# Fitting a nanobody to a META domain

How can a binder cover a surface where threonines, serines and glycine lie among hydrophobic and charged side chains? Burying nonpolar surface is favourable, but buried polar groups need partners. That is the problem posed by the strands and loops of this META domain-containing protein from Aquimarina.

Target: MKYSFSITFLALLLLINCNSTSSAKQDKTLTPNQSEPDGTYLVTKLYGEDVSEHKLTIVFDSEKKTISGFSGCNTYSCGYTIEKENISFGLPMYSKMYCAKTDQLEKDFFKALSETQLKNTNKSLLKLSNNTTEAIVAKKEQ

Starting nanobody: QVQLQESGGGLVQPGGSLRLSCAASGTGVKLNAVGWYRQAPGKERELVASIIGKSIKVYAESVEGRFTISRDNVKNTLYLQMNSLKPEDTAMYYCRDVLSKSWGQGTQVTVSS

The predicted pose of the binder on its target:
């Protein structure tokens, strides 16, 4: 009768391992990524508006410290500086074509870039913001 | 530095087709936003079509549905297939990456009966 208790204690140890860790972590907010962005992002939100159909793009070249892409009417490029989550974009160079339908969209996109002070990235998303406004949300091209 | 060379222009009748080629050479052949531009006599240069990053394609409204941009990554060659050509497509066509500082000689496309 006294030897039955040892087996019960050993069975209890097998039940308590490694179950609770995964469920508590899924609701965490994205942490700032210290890695520099690289590759191609498609802009999905601009000042809170869905702009996915317009194919606004940001291609990071981390070796040249430039971004480039399509801005709604033109191709564009500009330099950037980056330190951890702090990022600043220079003046864009672009092909200067006029498109009446996307002129305001292009102006808003360049304004959003010029106002950017912070980046937050993970594997699939890029967010560009200042202290008050997250003007750009983009997804990484697969 | 990357060098881009245009070819494939010519004279064609309205409704005809042409295929332009842009051969890329040089060290570090990485093109971030490469595309075709055109300049008609007396007009500003305009974007015709571009490949941005890996696979995102954009077209000027005036050519959408008629022109197709593509890239052969093995040959490092950019193509512009131009179908249903119109007289207003007459221009000098240039291939360029957005980071390039200069324009080449281009290739002339003339659409005329």
């Amino acid at each position: 009768m006294k030897y039955s208790f040892s087996i019960t204690f050993l069975a209890l140890l097998l039940l308590i391992n490694c179950n609770s860790t995964s469920s508590a972590k899924q609701d965490k907010t994205l942490t700032p990524n210290q890695s520099e962005p690289d590759g191609t992002y498609l802009v999905t939100k601009l000042y809170g508006e869905d702009v996915s159909e317009h194919k606004l793009t940001i291609v990071f070249d981390s070796e040249k410290k430039t971004i480039s892409g399509f801005s709604g009417c033109n191709t564009y490029s500009c330099g950037y500086t980056i330190e951890k989550e702090n990022i600043s974009f220079g003046l864009p160079m672009y092909s200067k074509m006029y498109c009446a339908k996307t002129d305001q969209l292009e102006k808003d996109f360049f304004k959003a870039l010029s106002e950017t002070q912070l980046k937050n990235t993970n594997k699939s998303l890029l967010k560009l913001s200042n202290n008050t406004t997250e003007a750009i949300v983009a997804k990484k091209e697969q | 530095q990357v060098q881009l060379q245009e070819s494939g222009g010519g004279l064609v009748q309205p409704g005809g087709s042409l295929r332009l080629s842009c051969a890329a050479s040089g060290t570090g052949v990485k093109l971030n936003a490469v595309g075709w531009y055109r300049q008609a006599p007396g007009k500003e240069r305009e974007l015709v079509a571009s490949i941005i990053g890996k696979s995102i394609k954009v077209y000027a409204e005036s050519v959408e549905g008629r022109f197709t941009i593509s890239r052969d990554n093995v040959k490092n060659t950019l193509y512009l297939q131009m179908n249903s050509l119109k007289p207003e497509d007459t221009a000098m066509y240039y291939c360029r990456d957005v980071l390039s500082k200069s324009w080449g000689q281009g290739t002339q496309v003339t659409v005329s009966s």

All structures and outcomes here come from computation, not experiment. Numbering is sequential along each chain and follows no antibody scheme. Each mutant is compared with the parent, the best design so far, and substitutions are always in the binder.

## 1. Asn32→Thr and Lys57→Tyr

Does this pair sacrifice binding strength?

Result: No, predicted strength improves, and the mutant becomes the parent. In CDR1, Thr32 only grazes target Val59, which asparagine packed against. In CDR2, position 57 keeps its backbone hydrogen bond to target Lys55. New contacts elsewhere, including binder Lys54 against target Glu141, may explain the gain, but neither substitution can be credited alone.

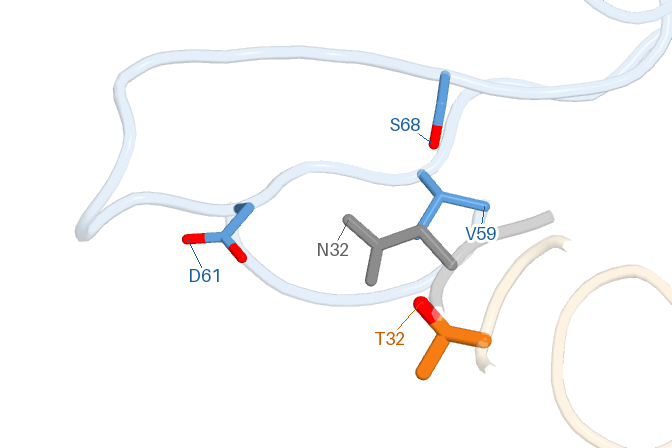
Asn32→Thr near target Val59, Asp61 and Ser68, with the old side chain gray, the new one orange and target residues blue. The close-ups each come from a single predicted structure, whose polar contacts are dashed; the text follows the consensus of the predictions, so the two can differ.

## 2. Ile52→Ser and Ile56→Val

In which direction do these substitutions push binding?

Result: Sharply downward in the prediction, with no reliable pose. In the parent's CDR2, Ile52 lies against target Thr57, Gly69 and Phe70, and Ile56 against target Leu42, Lys55 and Thr57. Shrinking both probably removes too much nonpolar packing.

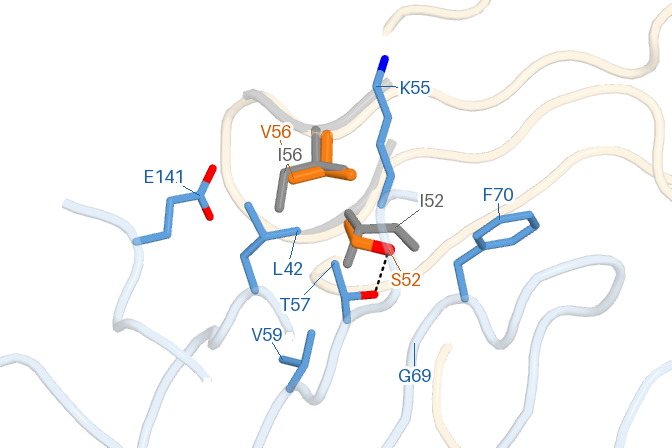
Ile52→Ser and Ile56→Val near target Leu42, Thr57 and Phe70.

## 3. Lys30→Arg

What does this substitution do to affinity?

Result: It lowers predicted affinity. Either side chain at this CDR1 position forms a salt bridge with target Asp61, but binder Ile56 loses contact with target Leu42. That distant loss may matter, though its cause is unclear.

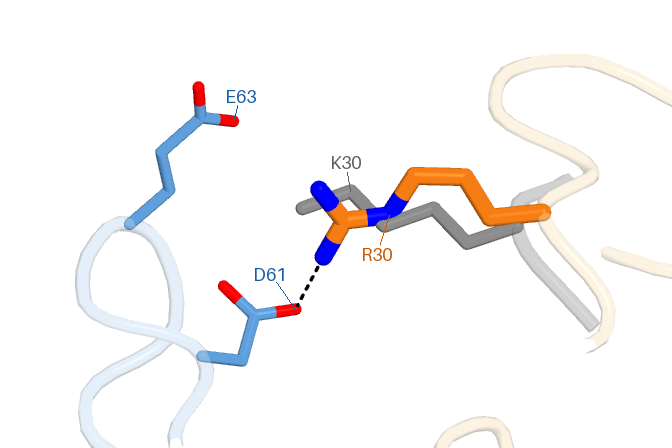
Lys30→Arg near target Asp61 and Glu63.

## 4. Ser55→Asn and Tyr57→Leu

How do these changes affect the thermodynamic favourability of binding?

Result: It is essentially unaffected in the model, and the parent stays. Asn55 loses serine's side-chain hydrogen bond to target Glu141, while binder Leu47 gains contact with target Thr75. Both CDR2 positions keep their backbone bonds, to target Glu141 and Lys55, which may explain the tolerance.

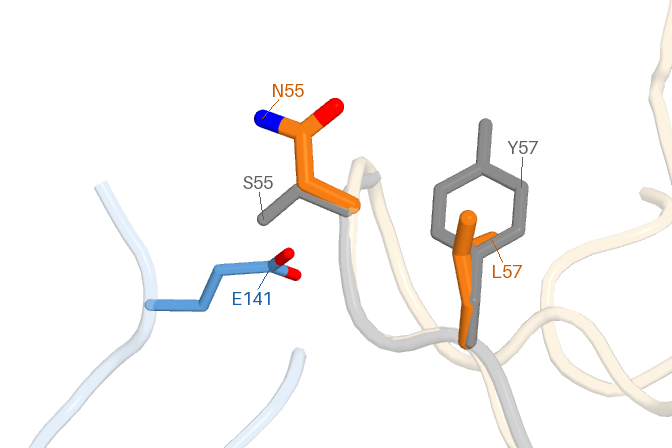
Ser55→Asn and Tyr57→Leu with target Glu141.

## 5. Ala33→Phe

Does this substitution cost binding strength?

Result: No, computed strength rises, and Phe33 is carried forward. Alanine in CDR1 hardly reaches target Ser68, whereas the ring covers target Val59, Ser68, Gly69 and Thr75. Glycine, having no side chain, plausibly leaves room for a flat ring. Binder Leu99 also gains a backbone hydrogen bond to target Lys64, and the design improves despite losing the Lys30 salt bridge.

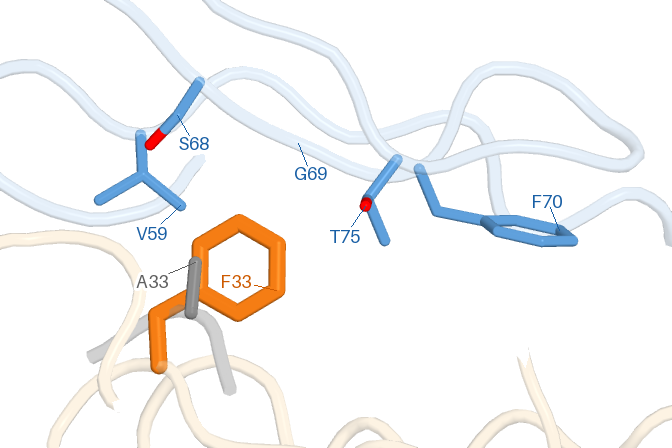
Ala33→Phe near target Val59, Ser68, Gly69 and Thr75.

## 6. Ile52→Leu and Val58→Ala

Which way does this pair move binding?

Result: Far downward, by prediction, and no convincing pose emerges. In the parent, both CDR2 residues rest on target Phe70, with Ile52 also on target Thr57 and Val58 on target Lys55. Leucine branches differently and alanine is shorter, so either could spoil a close fit.

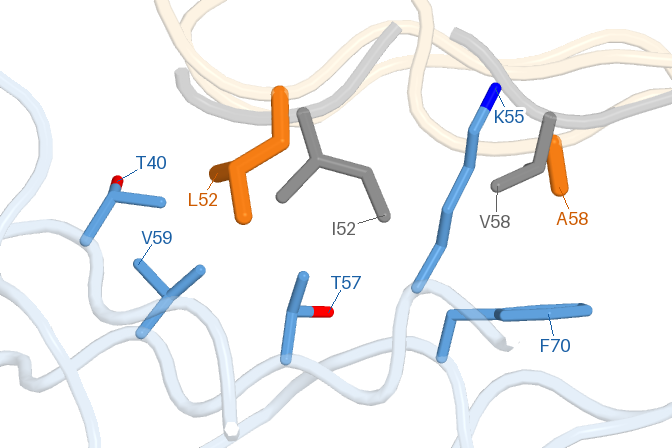
Ile52→Leu and Val58→Ala laid onto the parent's pose, near target Lys55, Thr57 and Phe70.

## 7. Ile56→Pro and Leu99→Ile

What happens to affinity with these substitutions?

Result: Predicted affinity falls steeply, and the binder's placement becomes uncertain. Proline may distort CDR2 where Ile56 meets target Leu42, Lys55 and Thr57. Isoleucine, branched near the backbone, could disturb the bond from position 99 in CDR3 to target Lys64. Their effects cannot be separated.

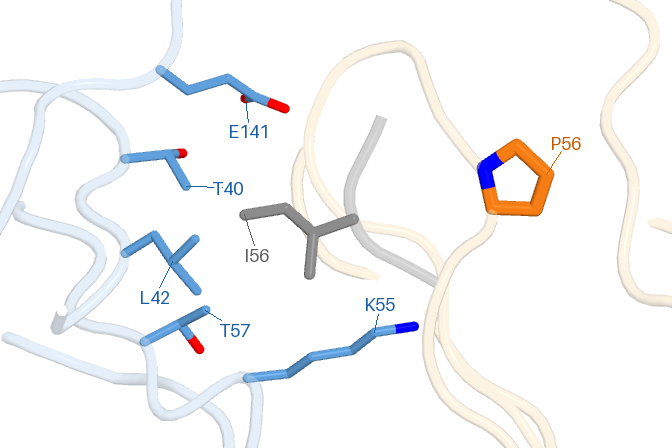
Ile56→Pro laid onto the parent's pose, near target Leu42, Lys55 and Thr57.

## 8. Phe33→Tyr and Val98→Asn

How is the favourability of binding affected by this pair?

Result: It goes down greatly in the model. Tyr33 gains a hydrogen bond to the backbone of target Gly69 but leaves target Thr75. In CDR3, valine brushed target Ser68, and asparagine only brushes Thr75. Binder Leu47 and Ile52 lose contact with target Thr75 and Phe70, respectively. One new hydrogen bond apparently cannot repay the lost packing.

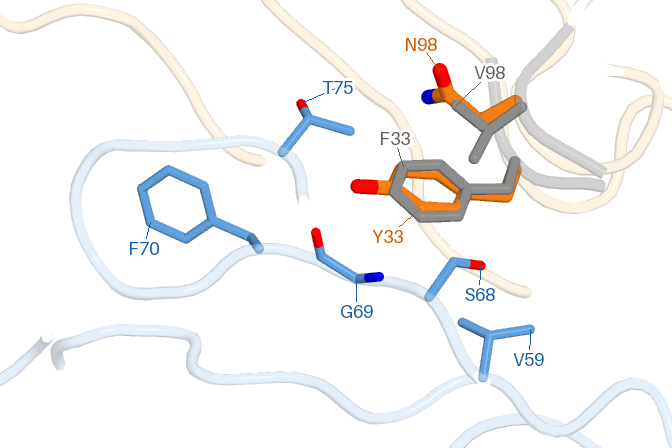
Phe33→Tyr and Val98→Asn near target Gly69, Phe70 and Thr75.

## 9. Ile56→Trp and Val58→Leu

Do these substitutions sacrifice binding strength?

Result: Yes, predicted strength drops heavily, leaving no dependable pose. The parent's residues already pack against target Leu42, Lys55, Thr57 and Phe70, so larger ones may crowd the site. Smaller residues at these positions also fare badly, suggesting that shape matters, although every test involves a second change.

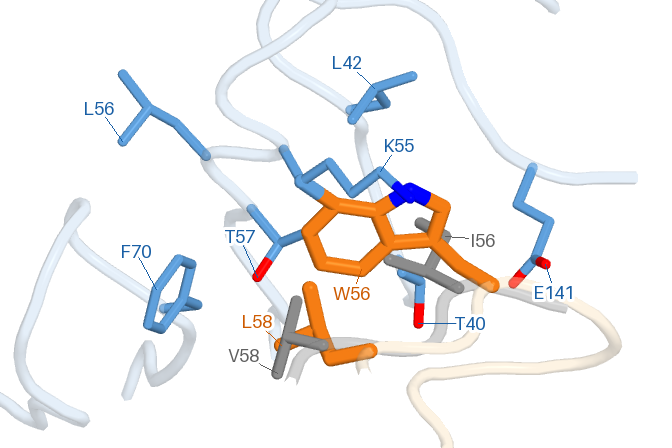
Ile56→Trp and Val58→Leu near target Leu42, Lys55, Thr57 and Phe70.

## 10. Tyr57→Lys and Val98→Glu

In which direction does this pair push binding?

Result: Upward in the prediction, and both substitutions enter the parent. The restored Lys57 keeps the backbone bond to target Lys55. Glu98 packs against target Thr75, where valine only skimmed target Ser68. Glutamate's longer reach may help, but its contribution is not isolated.

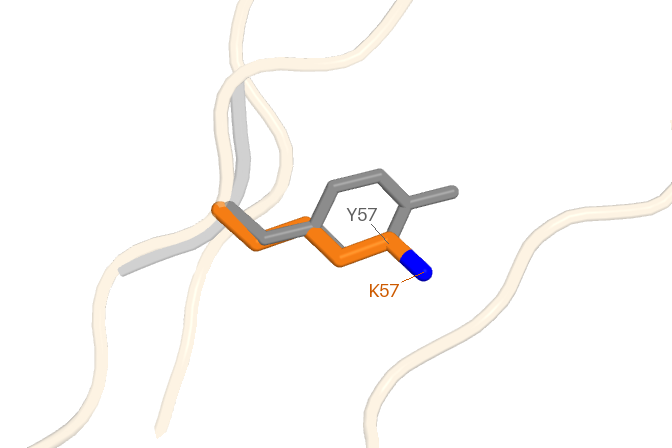
Tyr57→Lys, with no target residue close enough to be drawn.

## 11. Leu99→Met

What does this substitution do to affinity?

Result: Nothing meaningful; predicted affinity holds steady, and leucine stays. Methionine keeps the backbone bond to target Lys64 and adds packing against target Val59 and Asp61. Ordering its flexible side chain may offset that extra contact.

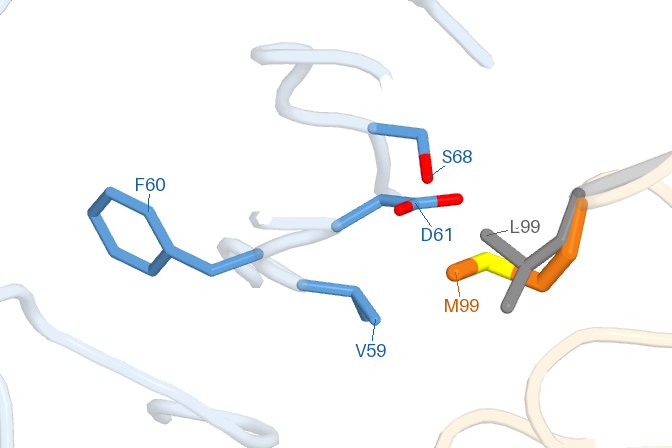
Leu99→Met near target Val59 and Asp61.

## 12. Phe33→Ala

How does this change affect the favourability of binding?

Result: Computed favourability goes down sharply. The ring's packing on target Ser68, Gly69 and Thr75 dwindles to a faint touch on Ser68, and binder Leu99 loses its bond to target Lys64. This single substitution mirrors mutant 5, suggesting that the ring both fills space and helps seat CDR3.

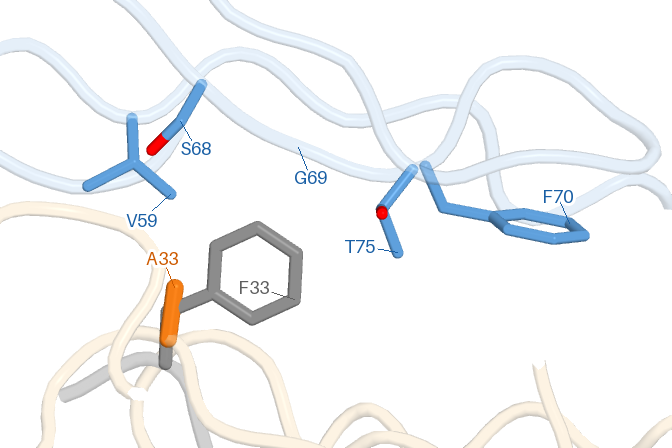
Phe33→Ala near target Ser68, Gly69 and Thr75.

## 13. Thr32→Tyr and Glu98→Asp

Is binding strength sacrificed by this pair?

Result: No, predicted strength is preserved, and the parent stays. Threonine scarcely meets target Thr40 and Val59, whereas Tyr32 hydrogen-bonds to Thr40's side chain and backbone and packs on Val59. Asp98 replaces packing on target Thr75 with a hydrogen bond. Binder Ile56 loses contact with target Lys55, which, with the cost of desolvating polar groups, may cancel the gains.

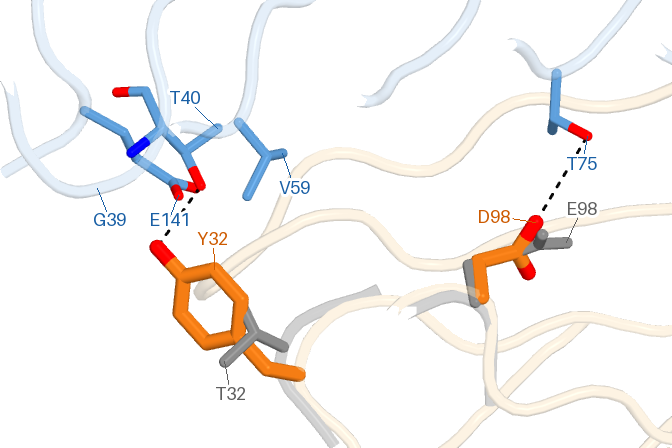
Thr32→Tyr and Glu98→Asp near target Thr40, Val59 and Thr75.

## 14. Phe33→His

Which way does this substitution push binding?

Result: Downward, as modelled. Histidine still covers target Ser68 and Gly69 and adds a hydrogen bond to Ser68, but loses target Thr75. Alanine and tyrosine also miss Thr75, so a nonpolar ring reaching that threonine appears to suit this patch best.

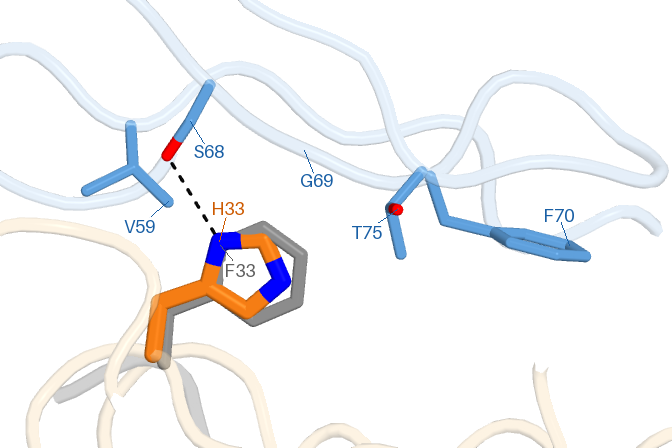
Phe33→His near target Ser68, Gly69 and Thr75.

## 15. Ile56→Met and Glu98→Thr

What does this pair do to affinity?

Result: It lowers predicted affinity greatly. Met56 retains target Leu42, Lys55 and Thr57 but loses the contact Ile56 makes with target Glu141 in this parent. Binder Ser55 also loses its side-chain bond to Glu141. Thr98 gives up target Thr75 and merely grazes target Ser68. Either region could account for the decline.

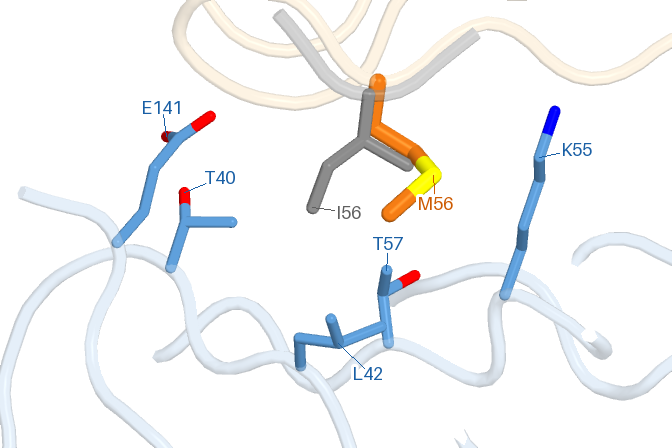
Ile56→Met near target Leu42, Lys55, Thr57 and Glu141.

## 16. Thr32→Ile

How is the favourability of binding affected by this substitution?

Result: It is practically unchanged in the prediction, so threonine stays. Both side chains make only glancing contact with target Thr40 and Val59, probably too little for their difference in polarity to matter.

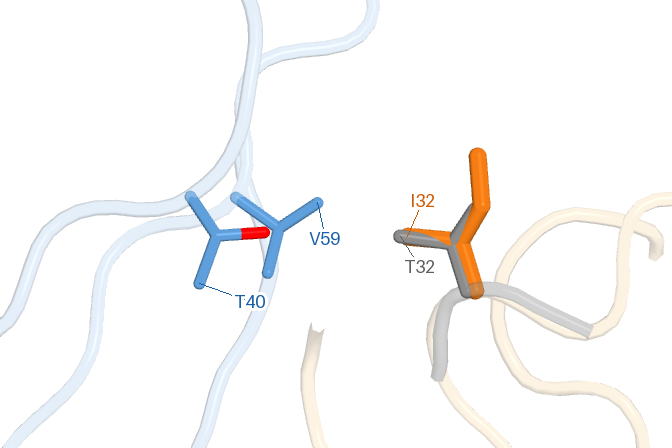
Thr32→Ile near target Thr40 and Val59.

## What this target wants

The best design is mutant 10, which differs from the start by Asn32→Thr, Ala33→Phe and Val98→Glu. Its predicted binding is far better, and its interface is modelled with confidence.

Final nanobody: QVQLQESGGGLVQPGGSLRLSCAASGTGVKLTFVGWYRQAPGKERELVASIIGKSIKVYAESVEGRFTISRDNVKNTLYLQMNSLKPEDTAMYYCRDELSKSWGQGTQVTVSS

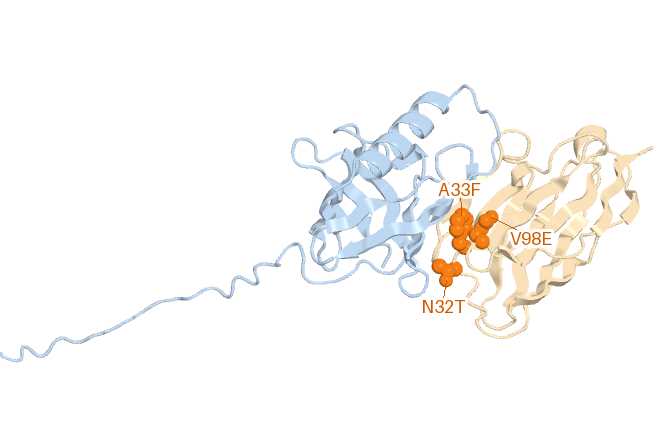
The final complex, with the target pale blue, the binder pale orange and side chains that differ from the start as orange spheres.

The predictions favour phenylalanine at binder position 33, lying across target Ser68, Gly69 and Thr75. They also favour keeping the branched, nonpolar Ile52, Ile56 and Val58 of CDR2 against target Leu42, Lys55, Thr57 and Phe70, though this evidence comes from paired substitutions. At binder position 98, glutamate or aspartate reaching target Thr75 appears suitable.

Backbone hydrogen bonds link binder positions 54 and 55 to target Glu141, 57 to target Lys55, and 99 to target Lys64. Positions 32, 55, 57 and 99 tolerate some side-chain variety. The binder's framework contacts remain untested by substitution: Tyr37 with target Thr75, Glu46 with Met97, Leu47 with Phe70 and Thr75, and Glu61 with Lys101.

The predictions argue against shrinking the ring at 33 or making it polar, reshaping CDR2's nonpolar cluster, and placing arginine at 30. On this surface, they generally favour preserving close packing over trading it for extra hydrogen bonds.